# Designing a minibinder against an ImmA/IrrE family metallo-endopeptidase

The target was an ImmA/IrrE family metallo-endopeptidase from Bacteroidota.

Target sequence: MFLQPSDFFQQLQQLCLKAGVIVVYSPSLPSVPIHGATRWNNNIPLIQLTGRYKQNDIFWFTFFHEAGHILEHSKKYISLENISYKGEDERFEKEADNIAIEYTFSTKNEAKFLALDSFEDDVIESFAQKNKIHPAIIVGRLQYKRLISFKEKRHFFVPINLGE

Starting binder sequence: SLEEKREEYRKLLKELLKEIEKKLQEYAKKAKKKGKDGYIGDHEIFHKISHIYDDLDDVDDLTEEEIDEYEDDIREIAKEVKEKIEKKIKQ

Folding the sequences together gives this model.
């Protein structure tokens, strides 16, 4: 999805701030067990990213998952007029996951990749370049779907630099 | 020594992954008895397992201080994964 210029996180923070969303990275917080959280501080949405983010696919999935919660907050506000949101925490988490799926490696692009019928490194790299998807994101999806094991293709995973 | 700490951490990570795989196999067995796919299909579980594999990949690059800091975190991650799998087994 994203190449890693040296200031990409600052660019991300600036883009989100223009949209009214604060994004922070808090490495001094406990790294257990939360990769990210969404909260509201005086009605201002804030995405807090924590953890080590050794895999850039997990970073972007986490970011879009938390951004999905901001979209769900708009839906919750409308739904509060109906006063029926008990037992919906799991639904909201699934919606956030779906947003993250579509913004990292869409179902459409996944189907195109799988139609190539190959998991060789050069096929992954070529598809990634053509579709502007980081190859680590493709590998992570293959592992998630158990099409390859957790041990396979791990050389594609690149640590993400957040500008400590 | 640093190499002794790295070997102890590697053994810990492998044991945690073995415990998690056992739970995943238990889930798969129960799901298949219900005529369902034996795959648990949960991004949180997947991401947490991936963290344990990341530490296993990096063990030879970790300092004593990093191992001391990470060990409690990784035990908690593994505990959360096992608890979440167990919850899905009971559903």
């Amino acid at each position: 999805m994203f190449l890693q210029p040296s200031d990409f996180f600052q660019q991300l923070q600036q883009l989100c701030l223009k949209a009214g969303v604060i994004v922070v990275y808090s490495p001094s917080l406990p790294s257990v067990p939360i990769h990210g959280a969404t909260r509201w501080n005086n009605n201002i949405p804030l995405i807090q990213l924590t953890g080590r983010y050794k895999q850039n696919d997990i970073f972007w999935f986490t970011f879009f998952h938390e951004a999905g919660h901001i979209l769900e907050h708009s839906k919750k506000y409308i739904s509060l007029e109906n006063i029926s949101y008990k037992g919906e925490d799991e639904r909201f988490e699934k919606e956030a996951d779906n947003i993250a799926i579509e913004y990292t490696f869409s179902t459409k692009n996944e189907a195109k990749f799988l139609a190539l019928d190959s998991f060789e490194d050069d096929v992954i790299e070529s598809f990634a370049q053509k579709n502007k998807i980081h190859p680590a994101i493709i590998v992570g999806r293959l592992q998630y779907k158990r099409l390859i094991s957790f041990k396979e293709k791990r050389h594609f995973f690149v640590p993400i630099n957040l500008g400590e | 020594s640093l190499e002794e700490k790295r070997e102890e951490y590697r053994k810990l990570l492998k044991e945690l992954l073995k415990e998690i795989e056992k739970k995943l196999q238990e889930y798969a067995k129960k799901a298949k008895k219900k005529g369902k796919d034996g795959y648990i299909g949960d991004h949180e579980i997947f991401h947490k397992i991936s963290h344990i594999y990341d530490d296993l990949d990096d063990v030879d690059d970790l300092t004593e201080e990093e191992i001391d800091e990470y060990e409690d975190d990784i035990r908690e991650i593994a505990k959360e994964v096992k608890e979440k799998i167990e919850k899905k087994i009971k559903q």

Every structure and every effect on binding described here was predicted by computation, and none was measured.

## 1. Asp72 to Glu

What Asp72 to Glu did, basically, was leave predicted binding about where it was. This position in the binder's third helix had no lasting contact with the target as either residue, so a longer side chain of the same charge probably had little to act on. The starting design remained the incumbent, the best design so far.

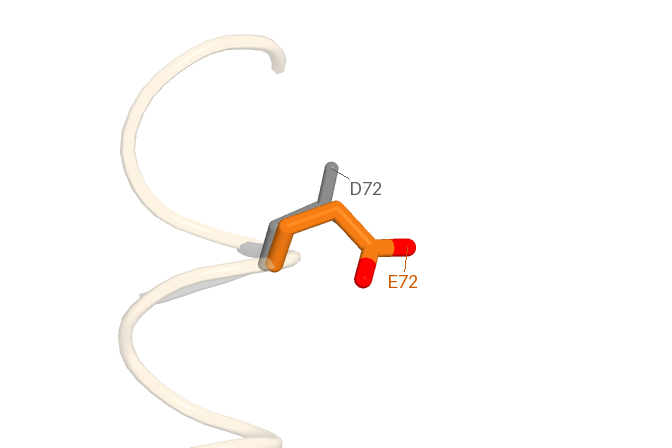
Binder Asp72 to Glu, with the old side chain in gray and the new in orange; target residues, blue in close-ups, are too distant to appear here. Each close-up shows one of several predicted models, with close polar atoms joined by dashes; the text goes by what most predictions agree on, which may be fewer bonds.

## 2. Tyr39 to Phe and Asp57 to Trp

Here Tyr39 to Phe and Asp57 to Trp together lowered predicted binding sharply. Binder Tyr39, in a loop, had rested against target Tyr144 and Arg146 and hydrogen-bonded to the Tyr144 backbone. Asp57, in the binder's second helix, had formed a salt bridge with target Arg154.

The mutant could not be placed reliably on the target. Losing the hydroxyl, trading the negative charge for a bulky ring, or both may have been responsible. Neither mutation was kept.

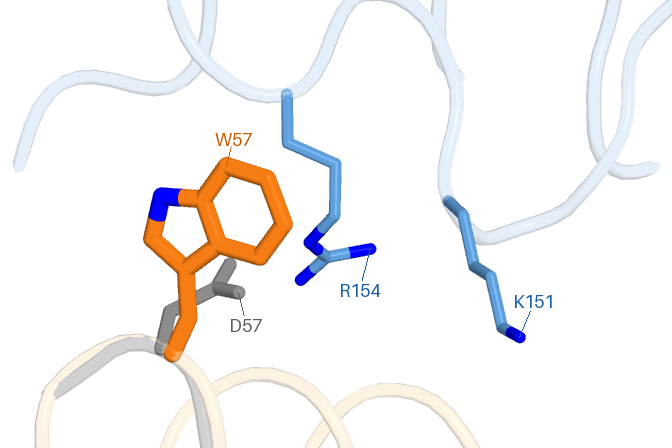
Binder Asp57 to Trp, overlaid on the earlier design's pose, with target Lys151 and Arg154.

## 3. Leu24 to Arg

For Leu24 to Arg, the model expected binding to rise. Leucine, in the binder's first helix, had made no consistent contact, whereas arginine just grazed target Arg146 and Phe150. Elsewhere, the backbone of binder Gly41 lost its hydrogen bond to target Tyr144. A faint touch near a like charge does not readily explain the gain, but this mutant became the incumbent.

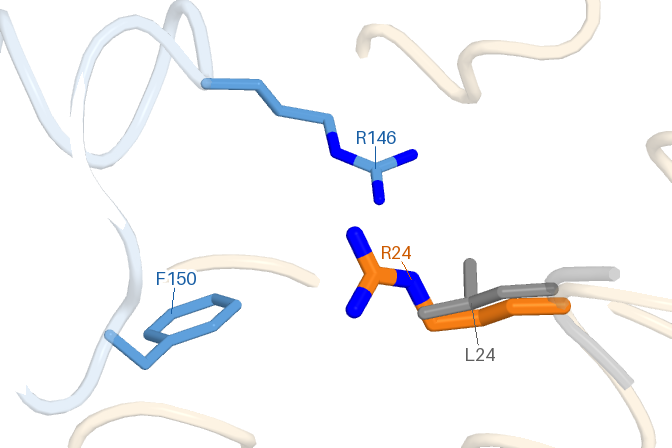
Binder Leu24 to Arg, with target Arg146 and Phe150.

## 4. Tyr53 to Trp

Tyr53 to Trp basically left predicted binding as it was. Both residues lay against target Phe150, Lys151 and Arg154 from the binder's second helix, and binder Asp57 gained packing with Arg154. Either aromatic ring seemed able to cover this surface, where lysine and arginine offer long hydrocarbon stems beside a phenyl ring. The incumbent kept Tyr53.

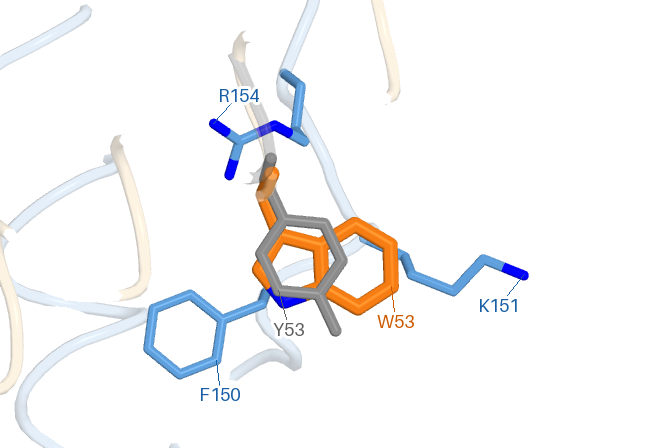
Binder Tyr53 to Trp, with target Phe150, Lys151 and Arg154.

## 5. Phe46 to Val

Here Phe46 to Val kept modelled binding roughly steady. Phe46, in the binder's second helix, had sat against target Gly140, Gln143, Tyr144 and Phe150, while the smaller valine reached only Tyr144 and Phe150. Hydrogen bonds appeared from the binder's Gly41 backbone to target Tyr144 and from binder Ser50 to target Arg154, perhaps offsetting the lost packing. Valine was not adopted.

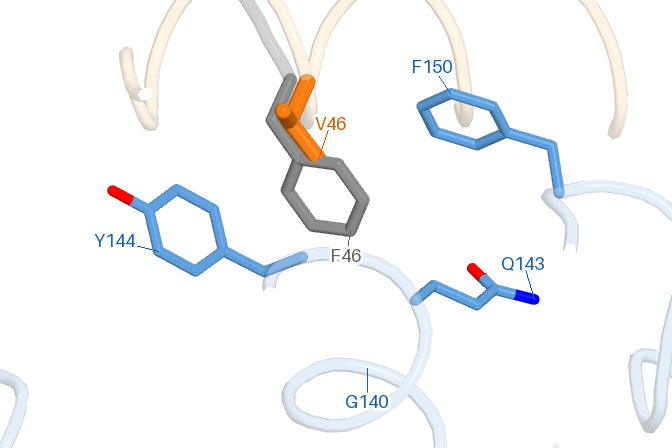
Binder Phe46 to Val, with target Gly140, Gln143, Tyr144 and Phe150.

## 6. Gly41 to Met and Leu62 to Glu

For Gly41 to Met with Leu62 to Glu, the model expected binding to hold. Both positions lay in binder loops. Glycine had only brushed target Tyr144, while methionine packed against it and Phe150. Glutamate formed a salt bridge with target Lys54 where leucine had had no regular partner. Added contacts thus did not guarantee a better design, and the incumbent stayed.

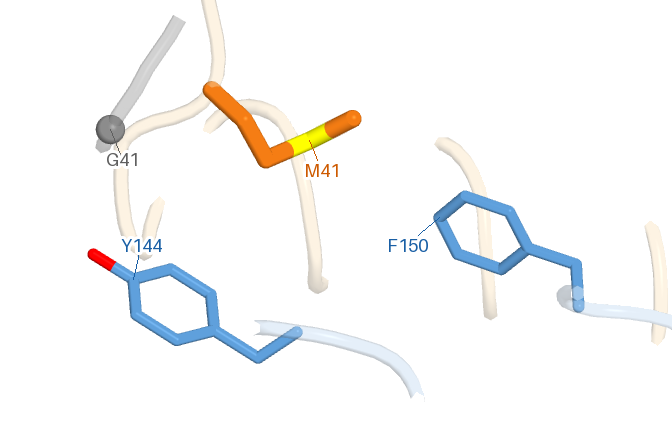
Binder Gly41 to Met, with target Tyr144 and Phe150.

## 7. Arg24 to Ala and Ser50 to Pro

What Arg24 to Ala and Ser50 to Pro did together was greatly reduce predicted binding. Binder Arg24 had skimmed target Arg146 and Phe150, and binder Ser50 had lightly touched target Gln55, Ile58, Gln143, Phe150 and Arg154.

No dependable arrangement of the complex emerged. Proline lacks a backbone amide hydrogen and may have distorted the middle of the second helix, though its effect could not be separated from the loss of arginine. Both mutations were discarded.

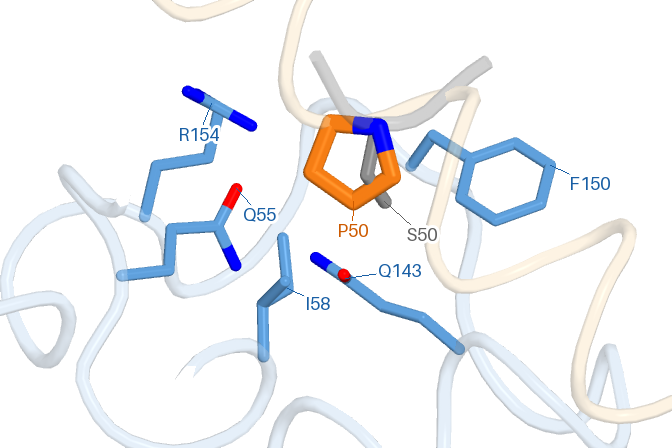
Binder Ser50 to Pro, with target Gln55, Ile58, Gln143, Phe150 and Arg154.

## 8. Phe46 to Ile

Here Phe46 to Ile lowered computed binding by a wide margin. The ring that had met target Gly140, Gln143, Tyr144 and Phe150 was gone, and the binder's placement became uncertain. Valine, also branched and nonaromatic, had been tolerated, so neither property alone explained the drop. The incumbent kept Phe46.

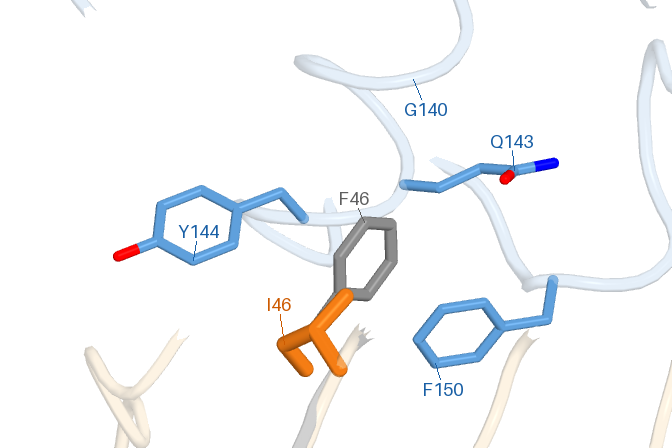
Binder Phe46 to Ile, with target Gly140, Gln143, Tyr144 and Phe150.

## 9. Tyr53 to Met and Leu62 to Phe

For Tyr53 to Met with Leu62 to Phe, the model expected binding to fall. Methionine retained tyrosine's contact with target Phe150 but lost those with Lys151 and Arg154. Binder position 62 still had no settled partner, and the backbone of binder Asp42 gained a hydrogen bond to target Tyr144. Losing the broad ring at position 53 was a plausible cause, although the loop mutation may have contributed. Neither was carried forward.

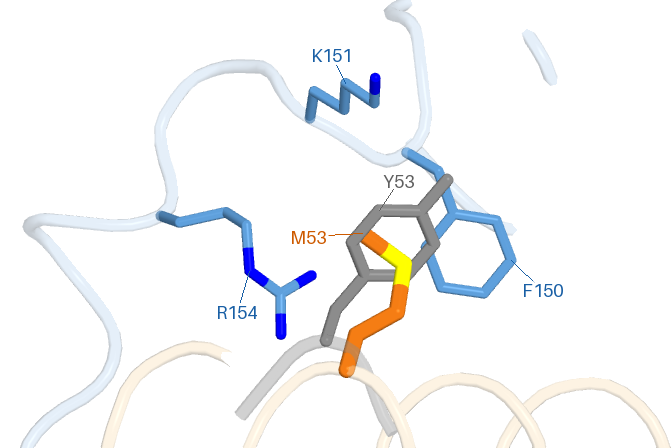
Binder Tyr53 to Met, with target Phe150, Lys151 and Arg154.

## 10. Phe46 to Leu

What Phe46 to Leu did, basically, was cut predicted binding severely. The mutant had no trustworthy bound structure, so its contacts were unknown. Hydrophobic character alone was apparently not enough to replace phenylalanine against target Gly140, Gln143, Tyr144 and Phe150. The incumbent was unchanged.

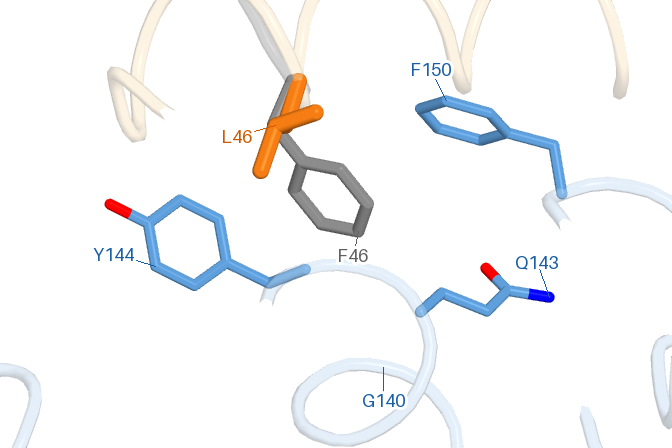
Binder Phe46 to Leu, overlaid on the earlier design's pose, with target Gly140, Gln143, Tyr144 and Phe150.

## 11. Tyr53 to Val and Asp55 to Arg

Here Tyr53 to Val and Asp55 to Arg lowered predicted binding steeply. In the binder's second helix, Tyr53 had covered target Phe150, Lys151 and Arg154, and Asp55 had made a salt bridge with target Arg52.

The model could not settle on a complex. Valine offered much less surface, and arginine would have put positive charge beside a positive patch, so either could have done the damage. The pair was dropped.

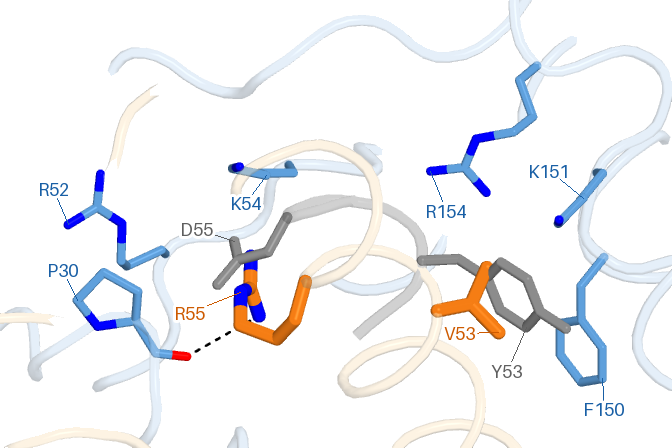
Binder Tyr53 to Val and Asp55 to Arg, with target Pro30, Arg52, Lys54, Phe150, Lys151 and Arg154.

## 12. Phe46 to Ala

For Phe46 to Ala, the model expected binding to fall a long way. It found no convincing placement for the mutant. A lone methyl group probably left too much of the patch around target Tyr144 and Phe150 uncovered, although size could not explain why valine had fared better than leucine and isoleucine. Phe46 was retained.

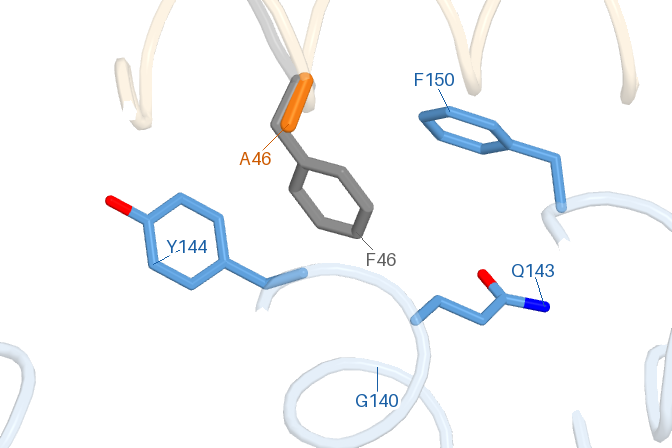
Binder Phe46 to Ala, overlaid on the earlier design's pose, with target Gly140, Gln143, Tyr144 and Phe150.

## 13. Leu62 to Ile

What Leu62 to Ile did, basically, was boost predicted binding. Neither side chain at this binder loop position stayed in contact with the target, so the contacts offered no explanation. Branching closer to the backbone may have altered the loop's preferred shape. The mutant became the incumbent, carrying Arg24 and Ile62.

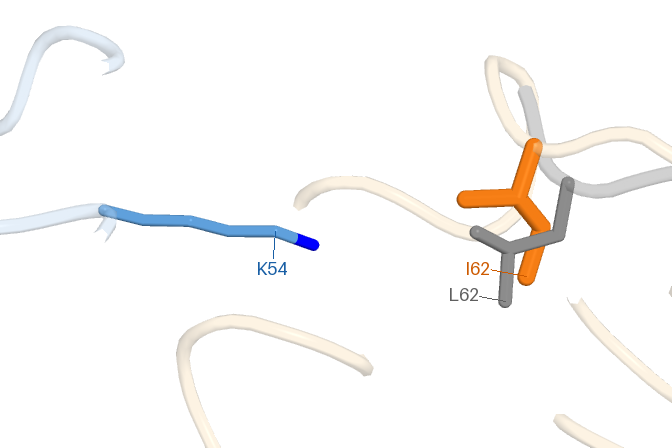
Binder Leu62 to Ile, with target Lys54.

## 14. Glu69 to Asn

Here Glu69 to Asn lowered modelled binding. This position in the binder's third helix had no persistent target contact before or after, yet packing was lost between binder Asp58 and target Lys54, and between binder Ile77 and target Ile34. The effect may have been indirect, since asparagine lacks glutamate's charge and is less suited to helices. The incumbent kept Glu69.

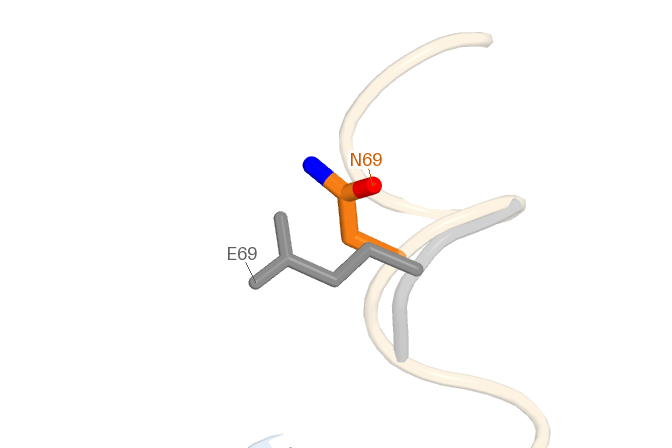
Binder Glu69 to Asn, with no target residue near enough to draw.

## 15. Asp73 to Trp

For Asp73 to Trp, the model expected binding to stay about level. Asp73, in the binder's third helix, had formed a salt bridge with target Arg52. Tryptophan instead leaned against that arginine and hydrogen-bonded to target Ser28. Binder His51 gained packing with target Ile58, while binder Asp58 lost packing with target Lys54. These exchanges seemed to cancel, and the mutation was not kept.

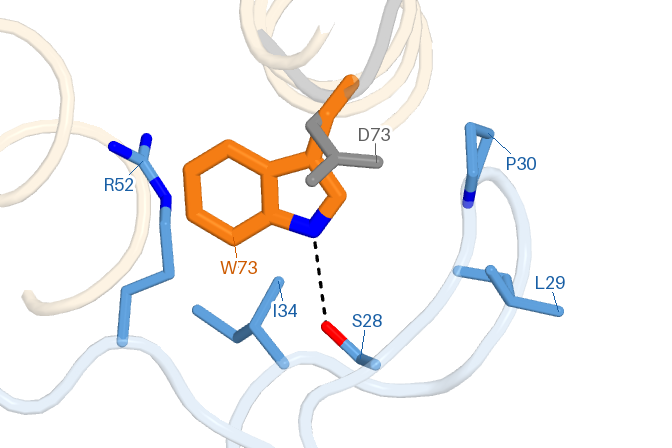
Binder Asp73 to Trp, with target Ser28, Leu29, Pro30, Ile34 and Arg52.

## 16. Ile49 to Thr and Asp54 to Ile

What Ile49 to Thr and Asp54 to Ile did was reduce predicted binding drastically. In the binder's second helix, Ile49 had rested on target Phe150. Binder Asp54 had packed against target Lys54 and Gln55, with a hydrogen bond to Gln55 and a salt bridge to Arg154.

How the mutant would sit was unresolved. One mutation made a hydrophobic contact more polar and the other removed a well-connected carboxylate, so both were plausible causes. The incumbent stood.

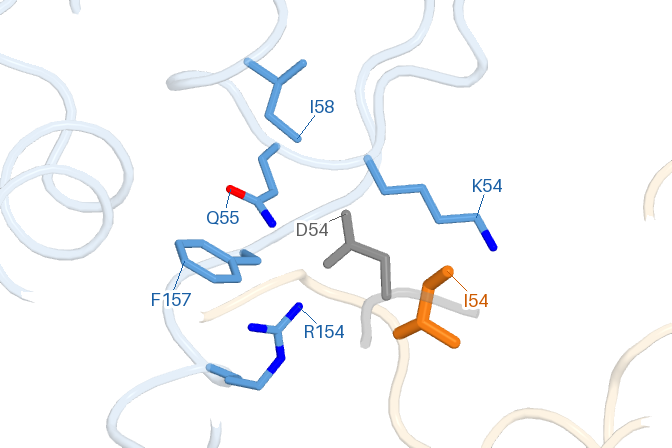
Binder Asp54 to Ile, overlaid on the earlier design's pose, with target Lys54, Gln55, Ile58, Arg154 and Phe157.

## 17. Gly41 to Pro and Phe46 to His

Here Gly41 to Pro and Phe46 to His together raised predicted binding. Proline lost glycine's backbone hydrogen bond to target Tyr144 and only brushed that residue. Histidine kept the packing against target Gln143, Tyr144 and Phe150, though not Gly140.

Elsewhere, binder Glu21 gained a salt bridge with target Arg146, and binder Arg24 and Tyr39 settled against target Phe150 and Tyr144, respectively. Binder His43 lost packing with target Asp97, as did binder Ser50 with target Phe150, and binder Asp73 lost its salt bridge to target Arg52.

Proline may have stiffened the loop while histidine preserved a flat ring on a partly polar surface, but neither was tested alone. Both entered the incumbent.

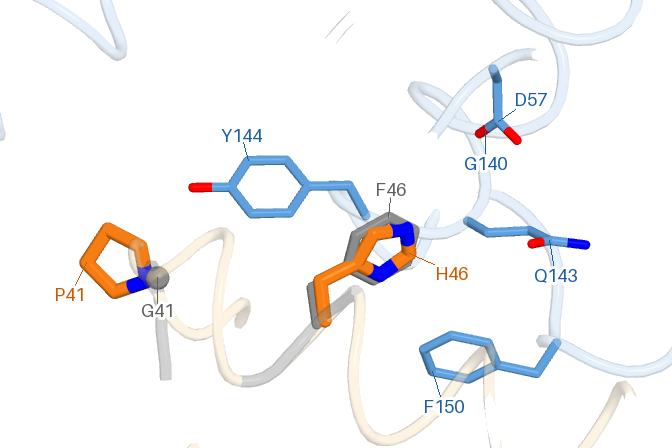
Binder Phe46 to His and Gly41 to Pro, with target Asp57, Gly140, Gln143, Tyr144 and Phe150.

## 18. Gln25 to Asp and Asp73 to Glu

For Gln25 to Asp with Asp73 to Glu, the model expected binding to rise. Gln25, in the binder's first helix, had only grazed target Arg146, whereas aspartate formed a salt bridge with it. Binder Asp73 had been lying against target Pro30, and the longer glutamate instead packed against target Ile34 and restored the salt bridge to Arg52.

Binder His43 gained a hydrogen bond to target Tyr144. Binder Glu21 lost its bridge to target Arg146, and binder His47 and Asp54 lost packing with target His35 and Gln55, respectively. Better placement of acids beside the target's arginines probably helped, though each mutation's share was unknown. Both were kept.

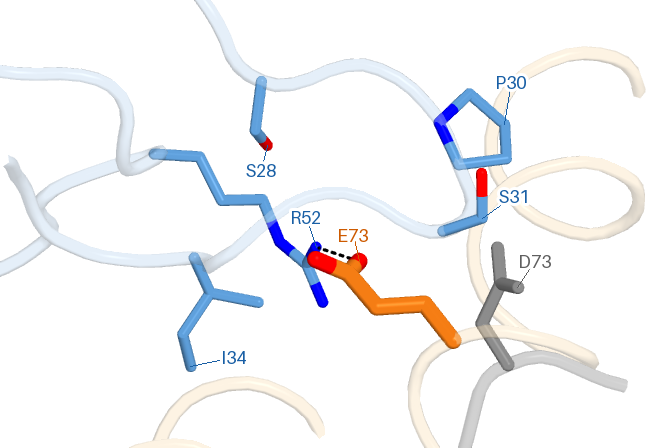
Binder Asp73 to Glu, with target Ser28, Pro30, Ser31, Ile34 and Arg52.

## The final design

The last incumbent was the best overall, with far better predicted binding than the start and a confidently modelled interface. It carried Leu24 to Arg, Gln25 to Asp, Gly41 to Pro, Phe46 to His, Leu62 to Ile and Asp73 to Glu.

Final binder sequence: SLEEKREEYRKLLKELLKEIEKKRDEYAKKAKKKGKDGYIPDHEIHHKISHIYDDLDDVDDITEEEIDEYEDEIREIAKEVKEKIEKKIKQ

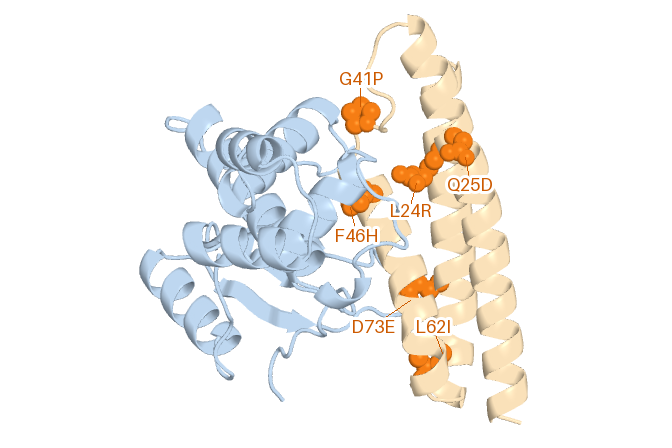
The whole final complex, with the target in pale blue, the binder in pale orange and the side chains that differ from the start as orange spheres.

## What this target wants from a binder

The predictions favored an interface built on the binder's second helix, with rings covering the target's aromatic and hydrophobic surfaces. Binder His43 and His47 lay around target Phe61, Ile49 met target Phe150, and Tyr39 reached target Tyr144, Lys145 and Arg146 from the preceding loop. At binder position 53, facing target Phe150, Lys151 and Arg154, tyrosine and tryptophan served about equally.

Binder position 46 was sensitive. Phenylalanine worked there, as did histidine alongside Pro41, and in the final model histidine also hydrogen-bonded to the backbone of target Gly140. Aliphatic replacements were risky: alanine, leucine and isoleucine were heavily disfavored, although valine was tolerated.

The predictions also favored acids facing the target's basic residues. Binder Asp54 and Asp57 paired with target Arg154, Asp55 with target Arg52 and Lys54, Asp58 with target Lys54, Glu73 with target Arg52, and Asp25 with target Arg146. The binder's Arg24, Ile62 and Glu69 were each preferred in a single-mutation comparison, for reasons their own contacts did not reveal.

The models argued against proline within the second helix, positive charge at binder position 55, hydrophobic replacements for Asp54 or Asp57, and a nonaromatic residue at 53. Removing the binder's Tyr39 hydroxyl or making position 49 polar was also suspect. Each of these warnings came from paired mutations, so the blame on any one change remained an inference.